Scientist: The target is the bacterial endoribonuclease HigB: MIKSFQHKGLRGFYETGSTRGIRADHAKRLSRMLQFMDRATLPADLDLPGWRLHRLKGELTEYWSLSVSGNWRVIFRFVGSDIELVDYLDYQEADSCQCTTRHTPAKHC

The starting nanobody, numbered sequentially like the target, is: QLQLVESGGGLVQAGGSMRLSCAASRNINVYLVGWHRQAPGKQRELVAKIFREKPIYADSVKGRFTISRDNTKNTVYLQMNSLKVEDTAVYYCAAFDVRSAERYWGQGTQVTVSS

Folding the sequences together gives this model.
């Protein structure tokens, strides 16, 4: 059961269906993920094809990640049978990449 | 390589305030960032850390210190209020990449609290 959110836009989408704070093209996938997360009692309940469930490493070992699209992830803590601090972020780090022009995202190097 | 540069340390009287800054060379959106400190003869200890908007504090600084981040400036702050002599230490900025599990440290900045 989802107990809390770290991301305000995703919380608004969960509570009201408003896409104001999320990417509209993620709405269907996020809705399905949130439905499963609400019913999940253990991490394996979220191990669905294409979601790429995995634990984050190091100091975030209580955190799990699901793949939304491209570099976008839903991450959260799984504590007992509950899910906390649900977050939605872009893993893309668009720092200097010496091999591409400015109009191409640095990630495509 | 992520580079971290601390600033804002120095000498302050007990009961005073000080703000530390840590400038990162890259976007820190996917980093767990924080502050550790090491007093003479002691092991380095966590002071505060923050991932996204969720801060965590050591018990010894709760209510006195506030960690924050400005992702547009790639900067992490530690606001230290009601300082005590026991807060005297070298303060280190740290960052942990949640994707690769790599950890990075700054060079440290001295904070000295005089009575």
């Amino acid at each position: 059961m989802i107990k809390s959110f770290q991301h305000k836009g995703l919380r608004g989408f969960y509570e009201t269906g408003s896409t104001r704070g999320i990417r509209a093209d993620h709405a269907k996938r996020l809705s399905r993920m949130l439905q499963f997360m609400d019913r999940a009692t253990l991490p394996a309940d979220l191990d669905l094809p294409g979601w790429r469930l995995h634990r984050l490493k190091g100091e975030l070992t209580e955190y799990w990640s699901l793949s939304v699209s491209g570099n976008w992830r839903v991450i959260f803590r799984f504590v007992g049978s509950d899910i906390e601090l649900v977050d939605y972020l872009d893993y893309q780090e668009a720092d200097s990449c010496q091999c591409t022009t400015r109009h191409t995202p640095a990630k495509h190097c | 390589q992520l580079q971290l540069v601390e600033s804002g340390g120095g000498l302050v009287q007990a009961g005073g305030s000080m703000r530390l800054s840590c400038a990162a060379s890259r976007n820190i959106n996917v980093y767990l960032v924080g502050w550790h400190r090491q007093a003479p003869g002691k092991q380095r200890e966590l002071v505060a850390k923050i991932f996204r908007e969720k801060p965590i504090y050591a018990d010894s600084v709760k209510g006195r210190f506030t960690i924050s981040r400005d992702n547009t400036k790639n900067t992490v702050y530690l606001q230290m209020n009601s300082l005590k002599v026991e807060d005297t230490a070298v303060y280190y900025c740290a960052a942990f990449d949640v994707r690769s599990a790599e950890r990075y440290w700054g060079q440290g900045t001295q904070v000295t609290v005089s009575s």

Colleague: All structures and binding outcomes here are computed predictions, not measurements.

Scientist: In the binder's CDR3, V98 rests against HigB's L60. What does V98→E do?

Colleague: It is predicted to be harmful. No reliable pose emerges, but a charged carboxylate is probably a poor partner for leucine. The starting design remains the baseline, our best so far.

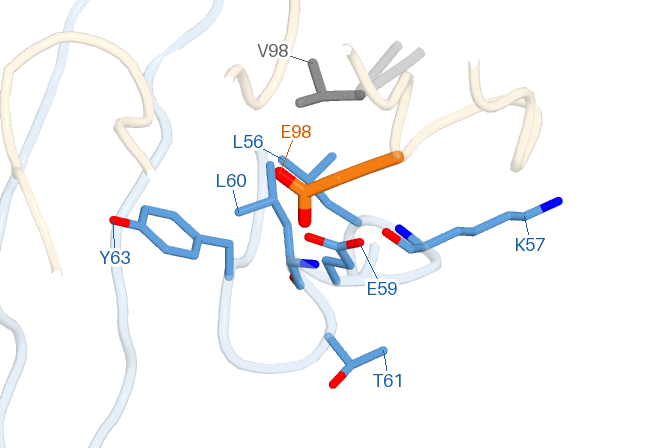
V98→E overlaid on the earlier pose near HigB's L60, with the old side chain gray, the new one orange and target residues blue. Only one of the repeated predictions is pictured each time, with dashes for its possible hydrogen bonds; the discussion ignores those that don't recur across predictions.

Scientist: F51 in CDR2 contacts the target's L60 and I75. How does F51→L fare?

Colleague: It scores below the baseline, and its placement is uncertain. Leucine is still hydrophobic, so the ring's size or flat shape may matter.

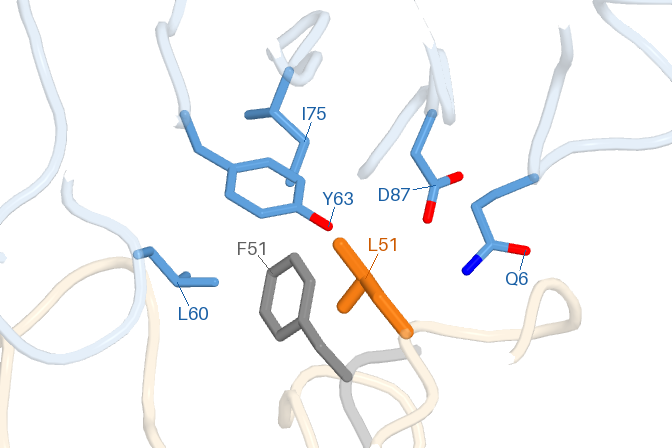
F51→L near HigB's L60, Y63 and I75.

Scientist: L32 in CDR1 only grazes HigB's E59. What about L32→N?

Colleague: That mutation is predicted to be harmful, with no dependable pose. Such a faint contact doesn't explain the result.

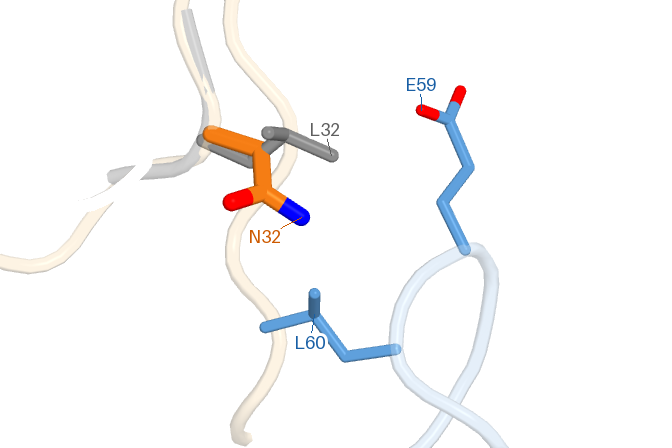
L32→N overlaid on the earlier pose beside HigB's E59 and L60.

Scientist: Suppose N29→D comes with F51→R. N29 hydrogen-bonds to the backbone of HigB's D90, while F51 lies against its L60 and I75.

Colleague: The pair scores below the baseline and cannot be placed reliably. Charge on that hydrophobic patch may be costly, as may aspartate's inability to donate a hydrogen bond.

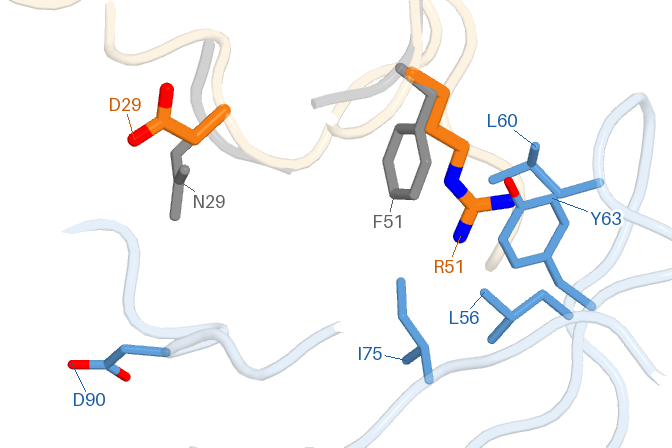
F51→R and N29→D overlaid on the earlier pose near HigB's L60, I75 and D90.

Scientist: And L32→Q with E53→D? The old residues just brush the target's E59 and Q6, respectively.

Colleague: Together they are predicted to be harmful, leaving the pose unresolved. Both designs with an amide at 32 fall short, hinting at a hydrophobic preference, though D53 could contribute here.

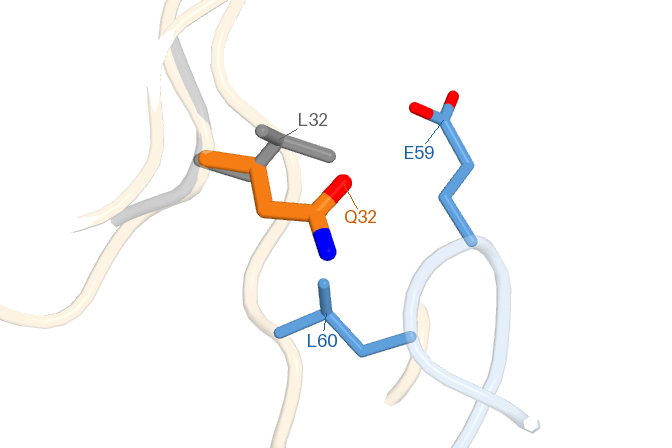
L32→Q overlaid on the earlier pose beside HigB's E59 and L60.

Scientist: What of F51→I with R99→N? F51 meets HigB's L60 and I75, while R99 lies against its Y91 and E93 and hydrogen-bonds to Y91's backbone.

Colleague: This design scores below the baseline, without a trustworthy pose. Both replacements are shorter, so either might fail to reach its partners.

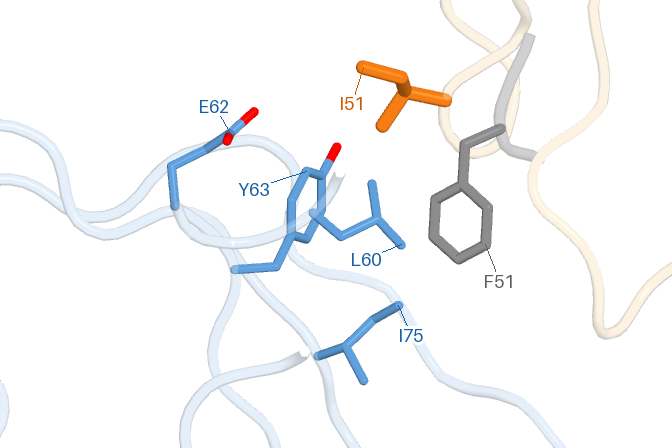
F51→I overlaid on the earlier pose near HigB's L60, Y63 and I75.

Scientist: V30 touches HigB's Y91, and K54 skims its Q6 and L85. How do V30→L and K54→Y fare together?

Colleague: They are predicted to be helpful, and both join the baseline. L30 reaches the target's L89 as well as Y91, while Y54 lies against its R77 and L85, hydrogen-bonding to R77. The pose shifts, bringing binder L32 onto target L60 and binder R103 onto target E59. Fuller hydrophobic contact may explain the gain, but neither mutation can be credited alone.

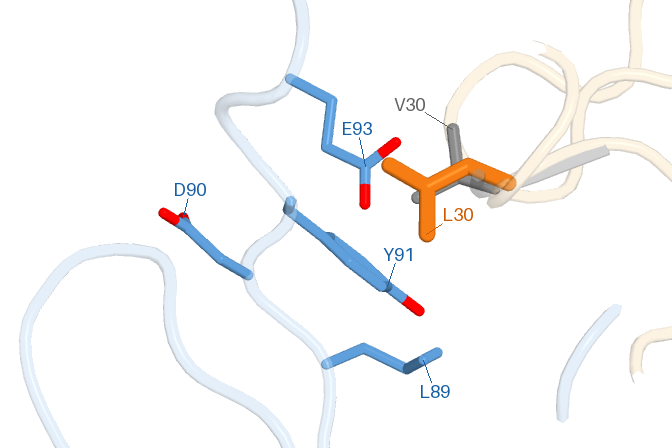
V30→L near HigB's L89 and Y91.

Scientist: R99 still contacts HigB's Y91 and bonds to its backbone. What does R99→W do?

Colleague: It scores below the baseline. In a shifted pose, tryptophan touches the target's L56, L89 and Y91 but lacks that hydrogen bond. Binder V98 gains a backbone bond with target K57, while binder R103 leaves target E59. The added contacts apparently don't compensate for those lost.

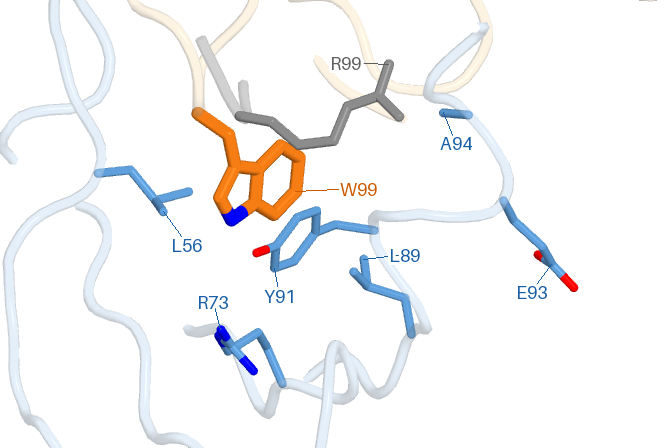
R99→W near HigB's L56, L89 and Y91.

Scientist: N29 now only grazes HigB's E93. What if N29→E accompanies R99→E, at the contact with its Y91?

Colleague: That scores far below the baseline. There is no reliable pose, but two new carboxylates could be repelled by the target's acidic stretch around E93.

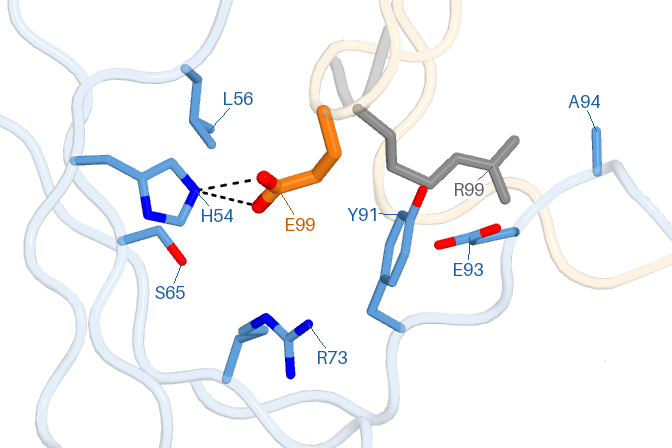
R99→E near HigB's Y91 and E93.

Scientist: Consider R52→I with F96→H. R52 forms a salt bridge with HigB's D87 and touches its L89, and F96 lies along the target loop from K57 to L60.

Colleague: The combination is predicted to be very harmful, and its placement is unclear. Isoleucine cannot keep the salt bridge, a plausible cause, although histidine may share responsibility.

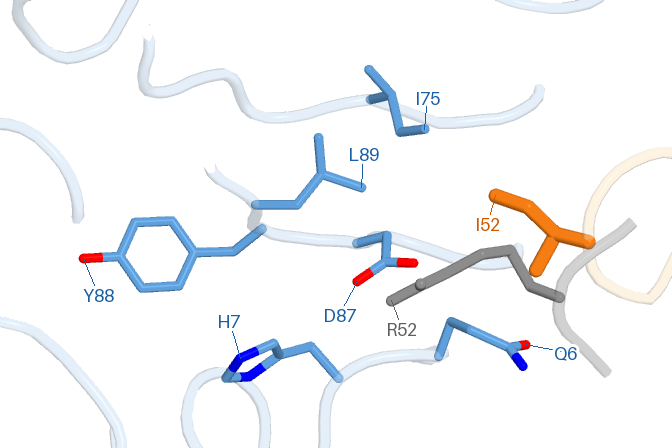
R52→I near HigB's D87 and L89.

Scientist: R26 in CDR1 hardly reaches the target's Q98. What about R26→Y?

Colleague: It scores above the baseline and is carried forward. Tyrosine settles against HigB's K107. An uncharged ring may suit that lysine's neighborhood better than another positive charge.

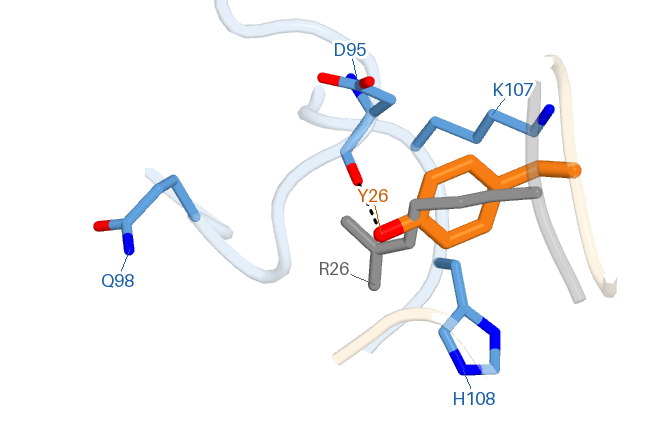
R26→Y near HigB's D95, Q98 and K107.

Scientist: And F96→Q, where the ring lies along HigB's K57, G58, E59 and L60?

Colleague: This is predicted to be helpful, so Q96 enters the baseline. It touches target G58 and hydrogen-bonds to the backbone of K57 and E59. Binder K49 also gains a bond to that E59 backbone, although binder F51, V98 and R103 lose contact with target I75, Y91 and E59, respectively. The loop's backbone seems to reward a hydrogen-bonding partner over a ring.

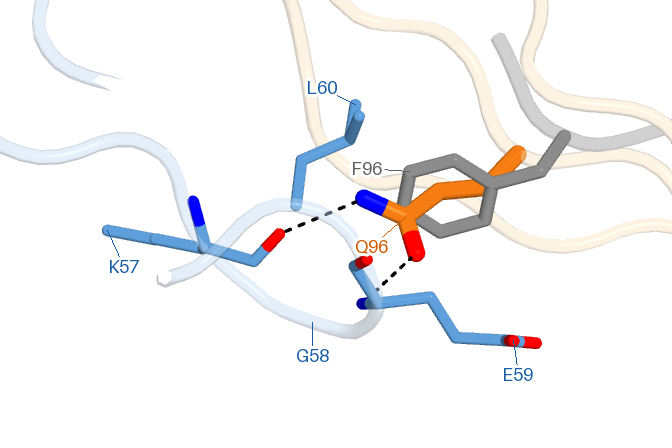
F96→Q beside HigB's K57, G58, E59 and L60.

Scientist: R52 now touches HigB's Q6, D87 and L89, keeping its salt bridge to D87. What happens with R52→E?

Colleague: The design scores far below the baseline and has no dependable pose. Reversing the charge probably turns attraction to D87 into repulsion.

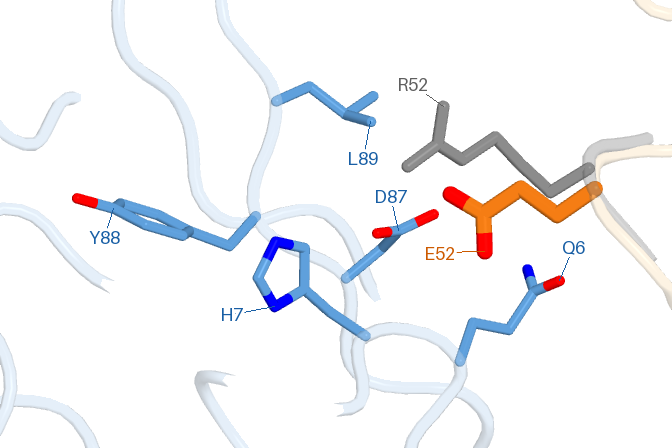
R52→E overlaid on the earlier pose near HigB's Q6, D87 and L89.

Scientist: Q96 bonds to the backbone of the target's K57 and E59. How does Q96→D do?

Colleague: It is predicted to be harmful. Aspartate touches target E59 but loses both bonds, even as binder V98 regains target Y91. It is shorter, has no side-chain donor and sits beside another acid, any of which could matter.

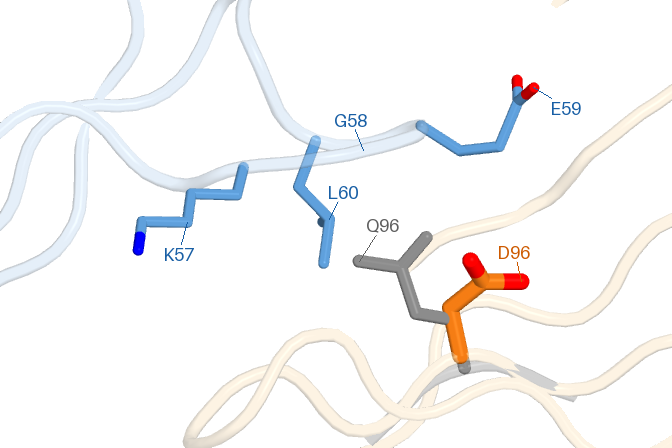
Q96→D beside HigB's K57, G58 and E59.

Scientist: In the current baseline, Y26 rests on HigB's D95, and F51 on its L60 and Y63. What about Y26→F with F51→G?

Colleague: That pair scores far below the baseline, with its pose unresolved. Removing a whole ring at 51 seems more disruptive than removing a hydroxyl at 26, but the effects aren't separated.

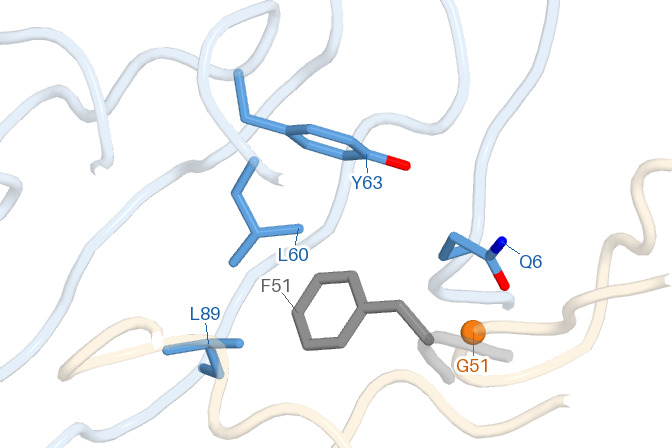
F51→G near HigB's L60 and Y63.

Scientist: The binder's I56 and A101 lightly brush HigB's E62 and K57, respectively. What do I56→W and A101→D do?

Colleague: They are predicted to be harmful together. Tryptophan finds no lasting contact, while aspartate touches target K57. Binder K49 switches its salt bridge from target E59 to E62. That exchange might be unfavorable, but the contacts offer no clear explanation.

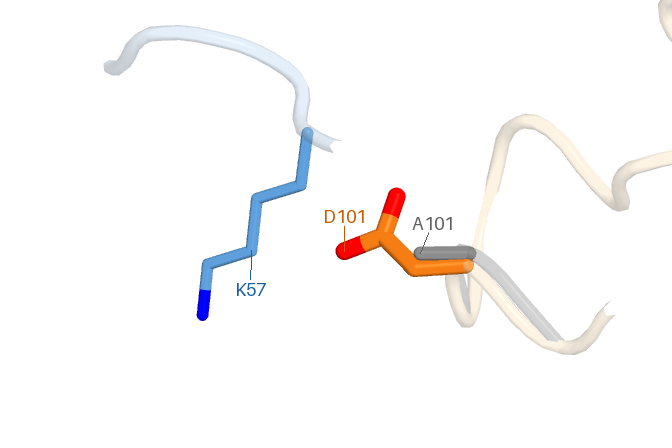
A101→D beside HigB's K57.

Scientist: L30 sits against the target's L89 and Y91. And L30→G?

Colleague: It is predicted to be very harmful. Glycine scarcely reaches either residue, and the pose shifts. Binder Y26, N29 and V98 pick up contacts with target A94, D90 and L56, respectively, but binder K49 loses its bond to the target's E59 backbone, and binder R52 and E53 let go of target Q6. Leucine's bulk probably helps seat the wider interface.

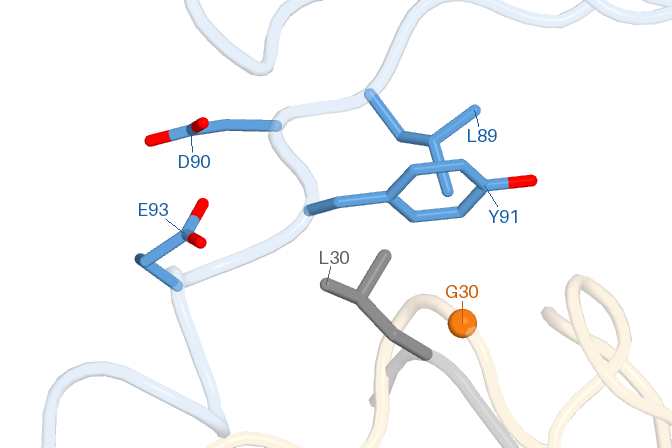
L30→G near HigB's L89 and Y91.

Scientist: What about F51→G with R99→K? F51 contacts HigB's L60 and Y63, while R99 touches its Y91, bonds to that backbone and now forms a salt bridge with its D95.

Colleague: This scores far below the baseline and cannot be placed reliably. Lysine keeps the charge but not arginine's hydrogen-bonding geometry. Both designs with G51 fall steeply, which points toward the missing ring without isolating it.

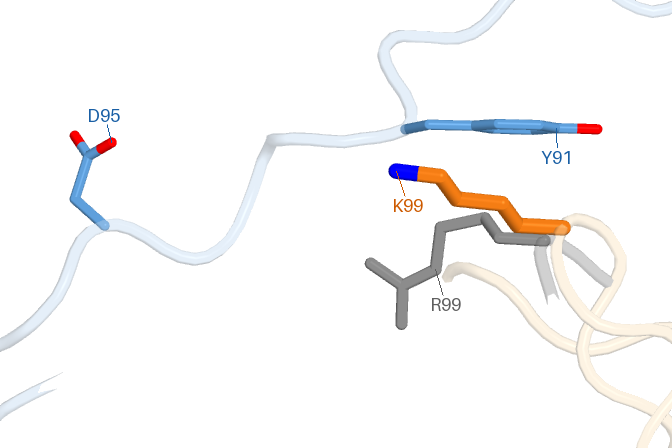
R99→K near HigB's Y91 and D95.

Scientist: Which design is best overall?

Colleague: The one carrying R26→Y, V30→L, K54→Y and F96→Q. It scores far above the start, with moderate confidence in its predicted interface. Its sequence is: QLQLVESGGGLVQAGGSMRLSCAASYNINLYLVGWHRQAPGKQRELVAKIFREYPIYADSVKGRFTISRDNTKNTVYLQMNSLKVEDTAVYYCAAQDVRSAERYWGQGTQVTVSS

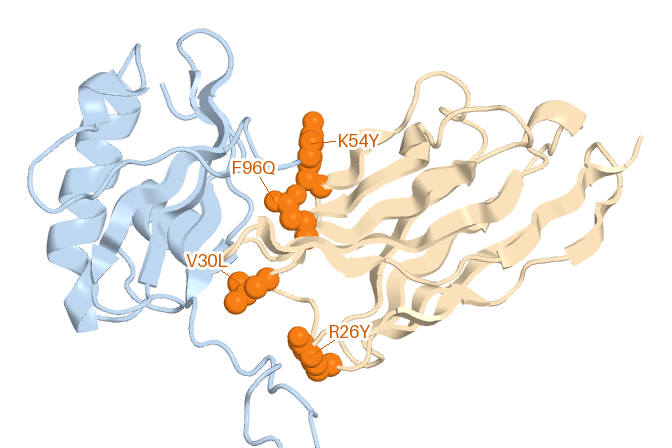
The final complex, with HigB pale blue, the binder pale orange and side chains that differ from the start as orange spheres.

Scientist: So what does HigB want from a binder?

Colleague: The predictions favor hydrophobic side chains on two target patches: binder L30 against L89 and Y91, and binder L32, F51 and V98 around L60, with the ring at 51 also meeting target Y63.

Around those, they favor well-matched polar partners. Binder R52 pairs with target D87, binder R99 with target D95 and the Y91 backbone, and binder Q96 and K49 with the target loop around E59. Tyrosine suits binder position 26, near HigB's tail, and possibly 54, near its R77, though that mutation is only assessed together with V30→L.

They disfavor acids at binder positions 52, 96 and 98, smaller side chains at 30 or 51, an amide at 32, and tryptophan in place of R99.